An asparagine, able both to give and to accept hydrogen bonds, sits amid the hydrophobic side chains of one helix of the target, a bacterial MarR family EPS-associated transcriptional regulator. Structures and outcomes here all come from computation, not from experiment.

Target sequence: MNTGLGLEIQYRLLKLLSNEAGLSQREMAKRIGVSLGIVNVFLADLSRRGLVIVQRTRMIGNRMKYRYLLTSAGMEEKTRLAMNFLKLRIEDYEKIKSEIRELAEEVAPPEEVLLKGRAKGTT

Starting binder: MKLTKEQKEKIYNENYKIAYKFFLNGGFLGKGDAEKYKKMSKKEKEKYIKDFIEISIEMLFDELEE

Predicted starting complex, target first:
């Protein structure tokens, strides 16, 4: 299951595009730390979903230049993903807090920790 | 700078692999589109992915050939 990675990549792309106009796919890949292929596939998906607009400009020499811009739907999806990502970060915080508590109990004197641990049943 | 045929084939194959895994894992299609994709035959899925990549990969080639 690659759900977390896909959500992260999608969110990072939407966030980049909300903050900076005119980024190339190569620049996006560098900023996120993923391959060009991943950026290309995700941008294609975002564009087909109407979250990103591709602006095409014909350059001198008959070449095309592309700009990737968020639509209003793209901004809404960015917000939705940010909320999902925040939820995941909160869950990670609770897990880390629990792990820290367990480690603290392991390194404390057994007699003292056991007496306190039995008196406090925390989660 | 112009990409060779070999370079384009390598990029295409890499993007195909990525797209295939993306859609296999329930990609970011709308809910109805995701269910429609899951019901496609293997040949239909391959054609869908090929058509998907063909549009996007030309933009990437154009950017790389600048």
């Amino acid at each position: 299951m690659n759900t977390g990675l896909g959500l992260e990549i999608q969110y990072r792309l939407l966030k980049l595009l909300s903050n900076e106009a005119g980024l190339s796919q190569r620049e996006m890949a560098k900023r996120i730390g993923v391959s060009l292929g991943i950026v290309n596939v995700f941008l294609a998906d975002l564009s087909r979903r109407g979250l990103v607009i591709v602006q095409r400009t014909r350059m001198i020499g008959n070449r095309m230049k592309y700009r990737y811009l968020l639509t209003s739907a793209g901004m809404e999806e960015k917000t939705r993903l940010a909320m999902n990502f925040l939820k995941l970060r909160i869950e990670d915080y609770e897990k880390i807090k629990s792990e820290i508590r367990e480690l603290a109990e392991e390194v404390a004197p057994p007699e003292e920790v056991l007496l306190k641990g039995r008196a406090k049943g925390t989660t | 700078m112009k990409l060779t045929k070999e370079q384009k084939e390598k990029i295409y194959n890499e993007n195909y692999k990525i797209a295939y895994k993306f859609f296999l894992n329930g990609g970011f299609l709308g809910k109805g589109d995701a269910e429609k994709y899951k019901k496609m035959s293997k040949k239909e899925k391959e054609k869908y992915i090929k058509d998907f990549i063909e549009i996007s990969i030309e933009m990437l080639f154009d950017e790389l050939e600048e």

That asparagine is the target's N40, flanked by L36, I38, V41 and F42. The binder meets this surface with its first and third helices and a loop. Each design makes changes to the binder in the incumbent, the best design so far, and is compared with it.

## Design 1

Does N15T+K21E+E63R help or hurt? Binder N15 hydrogen-bonds to target N40, and binder K21 has no steady contact. Binder E63 lies against target S24 and Q25, hydrogen-bonding to the Q25 backbone and Y68.

Prediction: It hurts badly, and no reliable pose emerges. Threonine may be too short to reach target N40, and arginine cannot accept hydrogen bonds as glutamate does.

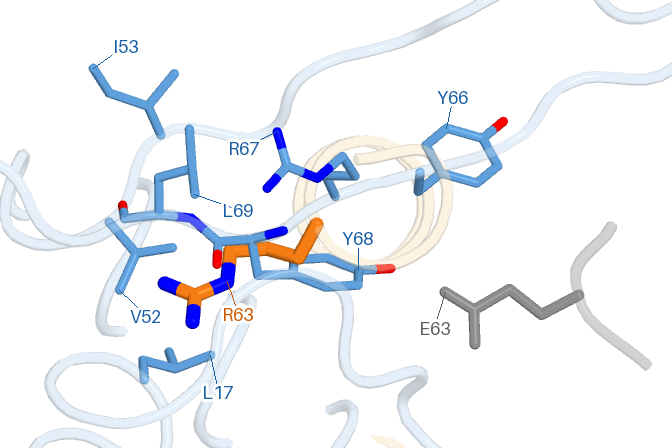
E63R laid onto the earlier pose near target Y66, R67 and Y68, with the old side chain gray, the new one orange and target residues blue. Dashes in these pictures mark polar contacts in a single prediction; the text goes by what most predictions agree on, which may be fewer bonds.

## Design 2

Would A19K+N25Q+L60A be preferred over the incumbent? Binder A19 grazes target V41, binder N25 makes no lasting contact, and binder L60 rests on target L36 and N40.

Prediction: No, the incumbent is expected to bind far better. The variant cannot be placed with confidence. Alanine probably leaves a gap beside target L36, while lysine brings charge toward the nonpolar V41.

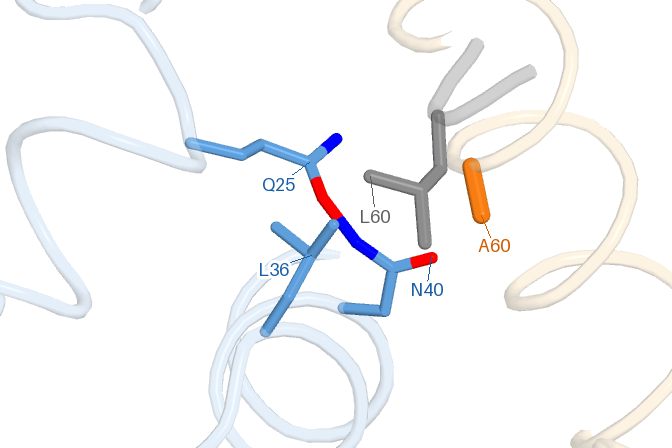
L60A with target Q25, L36 and N40.

## Design 3

Is I18S+A19W+I57K predicted to bind worse? Binder I18 covers target G37, I38 and V41. Binder A19 and I57 only brush target V41 and N40, respectively.

Prediction: Yes, worse, with an uncertain pose. Serine likely uncovers a hydrophobic patch, and tryptophan may be too large for the space next to it.

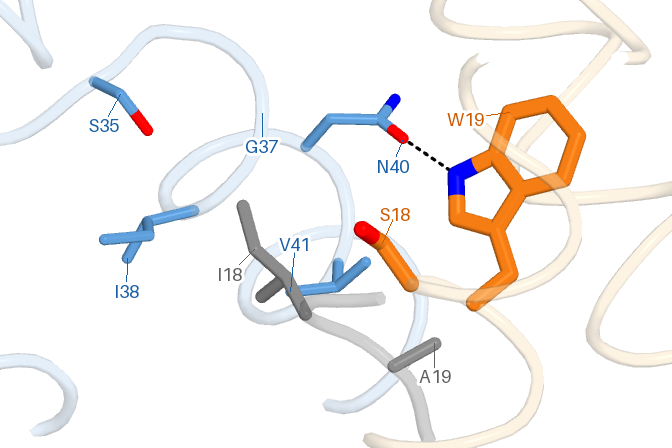
I18S+A19W with target G37, I38, N40 and V41.

## Design 4

Does L24S+G27A+Y37L help or hurt? Binder L24 in the first helix, G27 in the following loop and Y37 in the second helix all lack steady contact with the target.

Prediction: It helps, and this design becomes the incumbent. The new residues also stay clear of the target, though binder E63 gains a hydrogen bond to the backbone of target R26. The benefit may be indirect, perhaps through a stiffer loop.

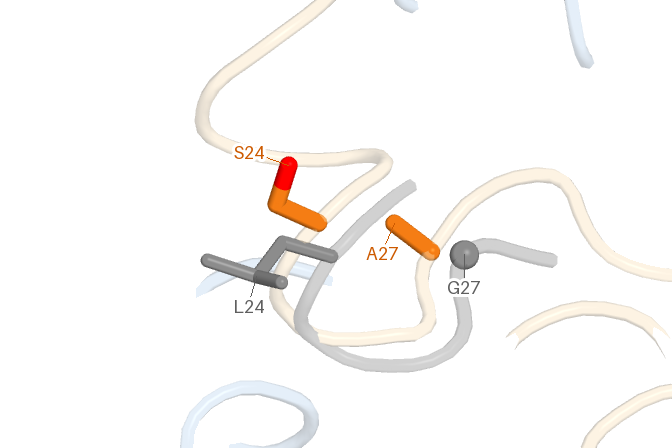
G27A+L24S, with no target residue near enough to draw.

## Design 5

Would F28V+E58K be preferred over the incumbent? Binder F28, in the loop, leans on target F42, and binder E58 skims target Y66.

Prediction: No, neither is computed to bind better, so the incumbent stays. Binder V28 touches target F42 and D45 and hydrogen-bonds through its backbone to Q10, while binder K58 still skims target Y66. Gains at target R63 and M64 may offset a lost contact with R48. A smaller hydrophobic residue seems tolerable at binder position 28.

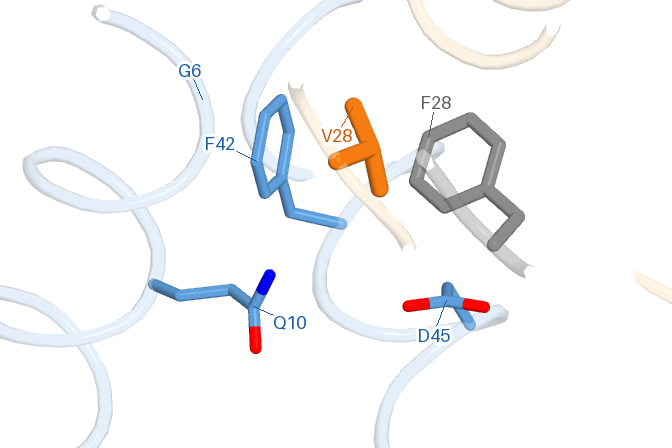
F28V with target G6, Q10, F42 and D45, the old binder laid onto the new pose.

## Design 6

Is F22E+F52L+E63K expected to bind worse? Binder F22 touches target L5 and F42, and binder F52 lies across target A44, D45 and R48. Binder E63 contacts target S24, Q25 and R26, hydrogen-bonding to S24 and R26.

Prediction: Yes, much worse, and no dependable pose forms. Glutamate puts charge by a hydrophobic patch, leucine offers less surface than phenylalanine, and lysine reverses the charge near target R26. Any of these could be responsible.

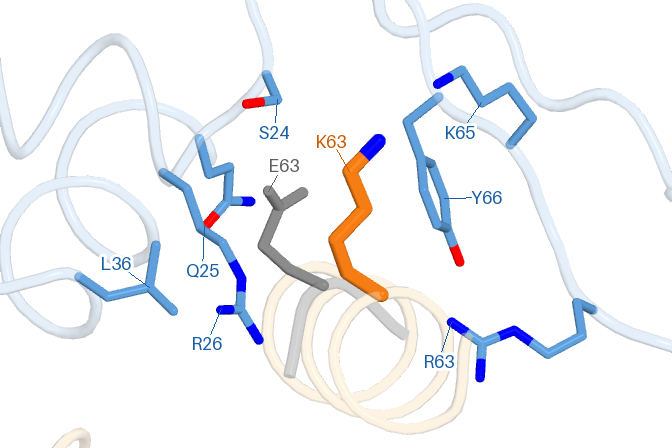
E63K laid onto the earlier pose near target S24, Q25 and R26.

## Design 7

Does F22A+L29E+F61Y help or hurt? Binder F22 sits against target L5 and F42, while binder L29 and F61 have no regular partners on the target.

Prediction: It helps greatly, and all three changes enter the incumbent. Binder A22 and Y61 make no steady contact, and binder E29 just reaches target R49. Binder F23 now meets target R48, and binder N25 touches target M1 and hydrogen-bonds to its backbone. Removing the ring at position 22 without adding charge may let its neighbors settle closer, though no change is tested alone.

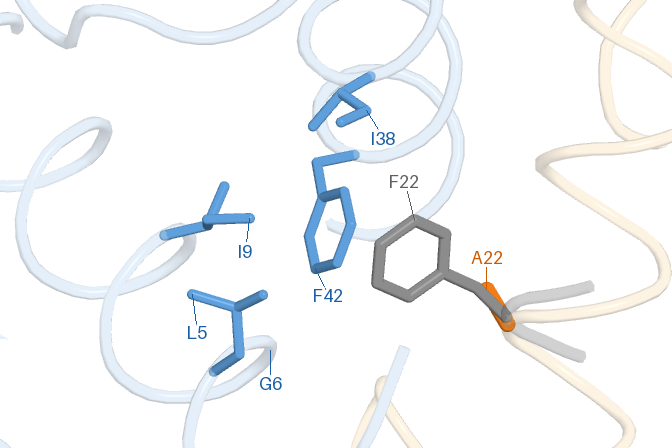
F22A with target L5, G6, I9, I38 and F42.

## Design 8

Would A19S+M59Q+L60F be preferred over the incumbent? Binder A19 now rests on target V41. Binder M59 fits against V54, Y66 and Y68 on the target's strands, and binder L60 against target L36 and N40.

Prediction: No, the incumbent is far ahead, and the variant's placement is unresolved. Serine and glutamine bring polar groups to hydrophobic contacts, and phenylalanine may not fit where leucine does.

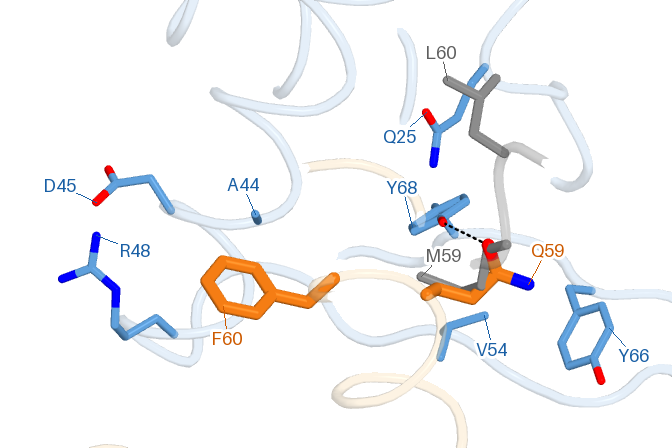
M59Q+L60F with target Q25, A44, V54, Y66 and Y68.

## Design 9

Is F28Y+I57M+E66D predicted to bind worse? Binder F28 contacts target V41, F42 and D45, with a backbone hydrogen bond to Q10. Binder I57 grazes target N40, and binder E66 lies against target R63.

Prediction: Yes, far worse, with no trustworthy pose despite the conservative changes. Tyrosine's hydroxyl may be ill suited to a spot where phenylalanine and valine both fit, but the contacts do not settle the cause.

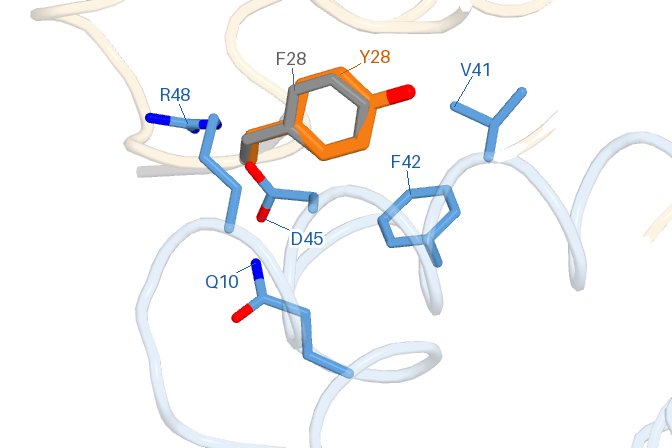
F28Y with target Q10, V41, F42 and D45.

## Design 10

Does S56I+E63L+L64I help or hurt? Binder S56 hydrogen-bonds to target N40 and touches A44. Binder E63 meets target S24 and hydrogen-bonds to the Q25 backbone, and binder L64 rests on target L36.

Prediction: It hurts severely, leaving the pose in doubt. Isoleucine may be too bulky so close to target N40, and leucine cannot replace glutamate's hydrogen bonding.

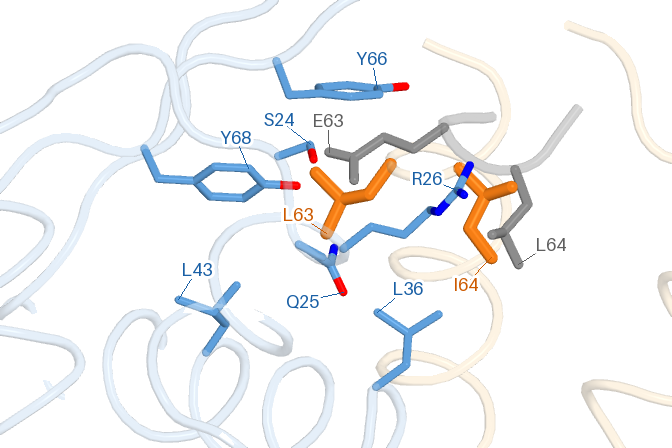
E63L+L64I laid onto the earlier pose near target S24, Q25, R26 and L36.

## Design 11

Would A19W+N25M+M59L be preferred over the incumbent? Binder A19 touches target V41, binder N25 hydrogen-bonds to target M1 and T3, and binder M59 contacts target V54, Y66 and Y68.

Prediction: No, the incumbent is modelled to bind much better, and the variant finds no convincing pose. Tryptophan may again crowd target V41. Methionine gives up asparagine's amide, and branched leucine may follow the strand surface less well than the flexible side chain it replaces.

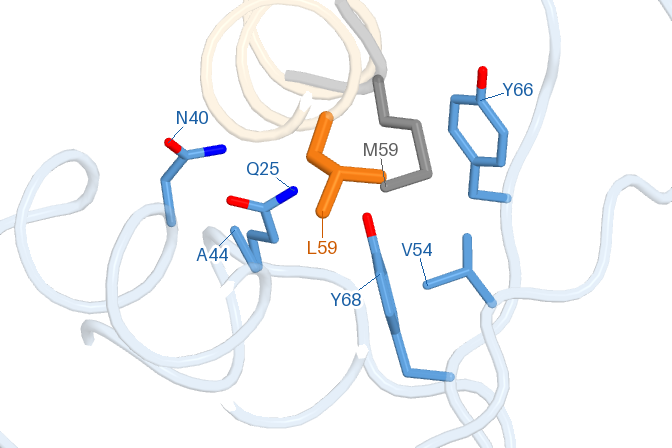
M59L with target V54, Y66 and Y68.

## Design 12

Is N15L+I18H+A27Y expected to bind worse? Binder N15 hydrogen-bonds to target N40, and binder I18 covers target G37, I38 and V41. Binder A27 touches target M1 and makes a backbone hydrogen bond to Q10.

Prediction: Yes, far worse, without a credible pose. Leucine cannot hydrogen-bond through its side chain, histidine brings polarity to a nonpolar patch, and tyrosine may crowd the target's N-terminus.

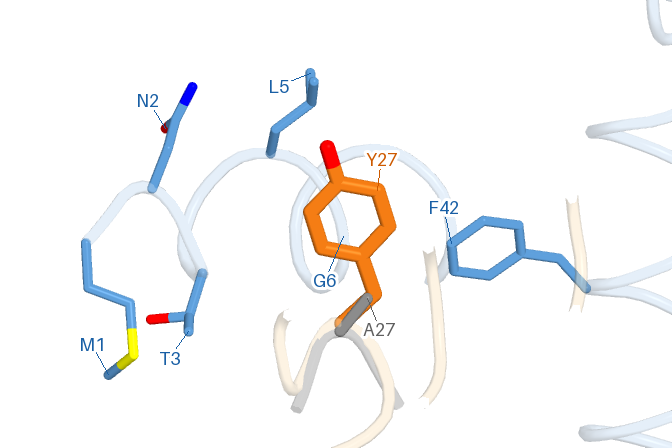
A27Y with target M1, N2, T3, L5 and G6.

## Design 13

Does E29G+I53L help or hurt? Binder E29, in the loop, only brushes target R49, as binder I53, in the third helix, does target V41.

Prediction: It helps, giving a new incumbent. Binder G29 lightly touches target T3, L7 and Q10, and binder L53 still brushes target V41. Binder D62 gains contact with target M64, while binder N25 stops packing on target M1 and binder A27 loses its bond to target Q10. Glycine may relax the loop and leucine steady the helix, but the contacts offer no clear explanation.

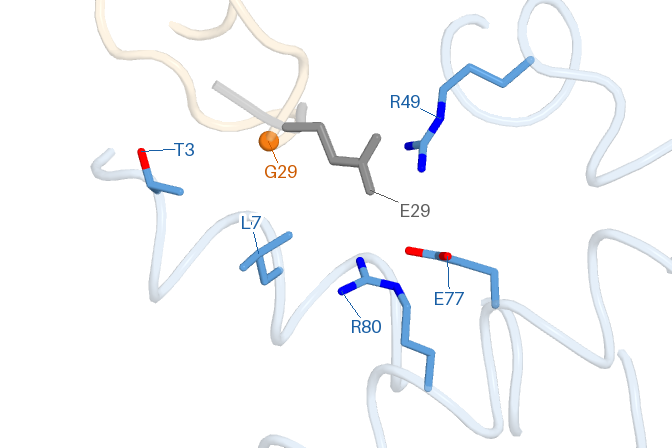
E29G with target T3, L7 and R49.

## Design 14

Would N15L+F52Y be preferred over the incumbent? Binder N15 hydrogen-bonds to target N40, and binder F52 spans target V41, A44, D45 and R48.

Prediction: No, the incumbent is strongly favored, and the variant has no settled pose. N15L again removes a partner for target N40, which may be the common cause, although burying tyrosine's hydroxyl could also be costly.

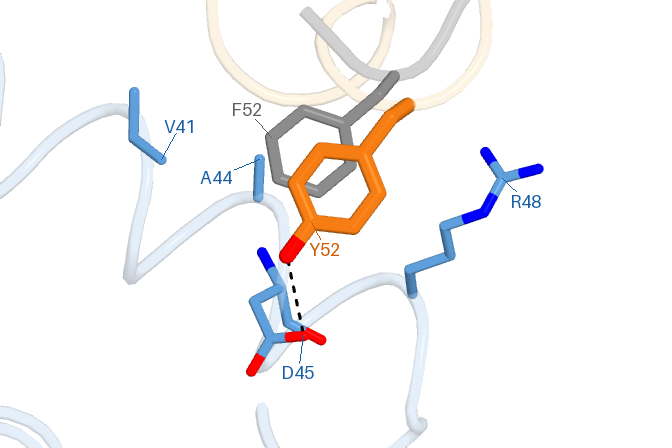
F52Y with target V41, A44, D45 and R48.

## Design 15

Is D33E+S56P predicted to bind worse? Binder D33, in the second helix, grazes target R48. Binder S56 touches target A44 and hydrogen-bonds to N40 through both side chain and backbone.

Prediction: No, about equally, and the incumbent is kept. Binder E33 forms a salt bridge with target R48 but approaches the like-charged D45. Binder P56 keeps the backbone bond to target N40 and the contact with A44, while binder I55 loses target A44 and R48, and binder M59 loses target Y68. Compactness may matter more than the hydroxyl at position 56, unless the salt bridge masks a loss.

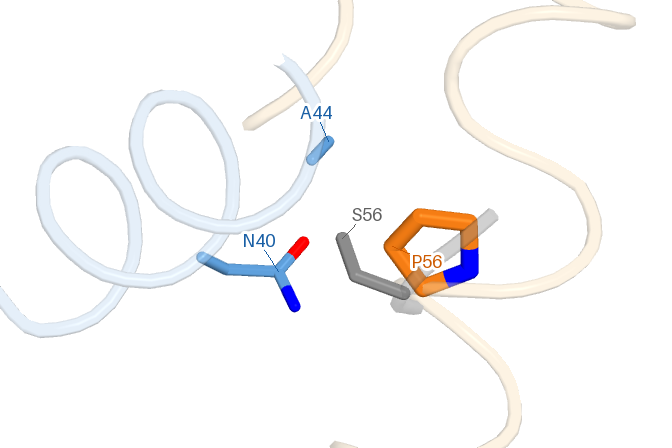
S56P with target N40 and A44.

## Design 16

Does N25G+L60N+L64F help or hurt? Binder N25 hydrogen-bonds to target M1 and T3. Binder L60 contacts target Q25, L36 and N40, and binder L64 also rests on target L36.

Prediction: It hurts greatly. Binder G25 keeps only the backbone bond to target T3, binder N60 merely skims target Y66, and binder F64 spreads over target L36, G37 and N40. Binder M59 shifts from target Y66 to L43 and A44, and binder S56 loses target A44. The third helix appears to slip, plausibly because leucine no longer anchors it.

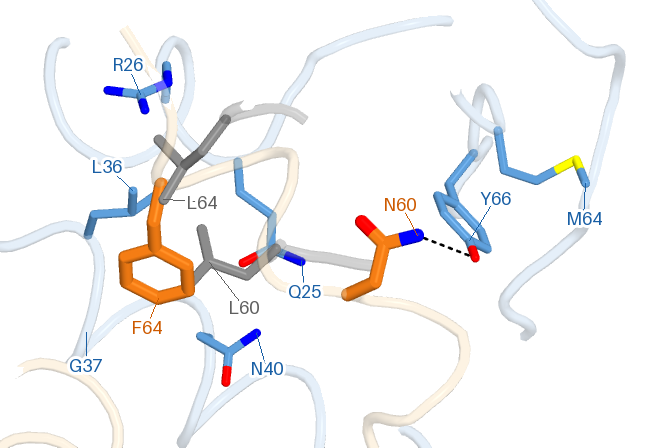
L60N+L64F with target Q25, L36, G37, N40 and Y66.

## What this target wants

Design 13 is the best overall, with a confidently modelled interface and far better predicted binding than the start. It carries F22A+L24S+G27A+L29G+Y37L+I53L+F61Y.

Final binder: MKLTKEQKEKIYNENYKIAYKAFSNGAFGGKGDAEKLKKMSKKEKEKYIKDFLEISIEMLYDELEE

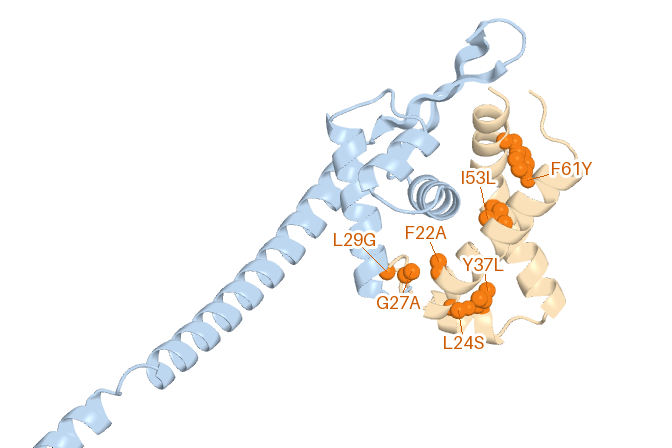
The final complex, with the target pale blue, the binder pale orange and side chains that differ from the start as orange spheres.

Because changes come in groups, preferences at single positions are inferences. Around target N40, the predictions favor a hydrogen-bonding asparagine at binder position 15 and a compact residue at 56. They favor hydrophobic cover for the rest of that helix: binder I18, a small A19, F28 (or valine) and F52 around target V41 and its neighbors, and binder L60 and L64 on target L36.

At the edges, they favor binder M59 on target V54, Y66 and Y68, binder E63 hydrogen-bonding to target Q25 and Y68, and binder N25 at the target's N-terminus. The predicted gains come from positions with little or no target contact in the final design, including small residues at binder 22, 27 and 29.

The predictions argue against polar replacements at binder 18, 59 and 60, bulk at 19 and 27, tyrosine at 28 and 52, and trading the glutamate at 63 for a positive or hydrophobic side chain.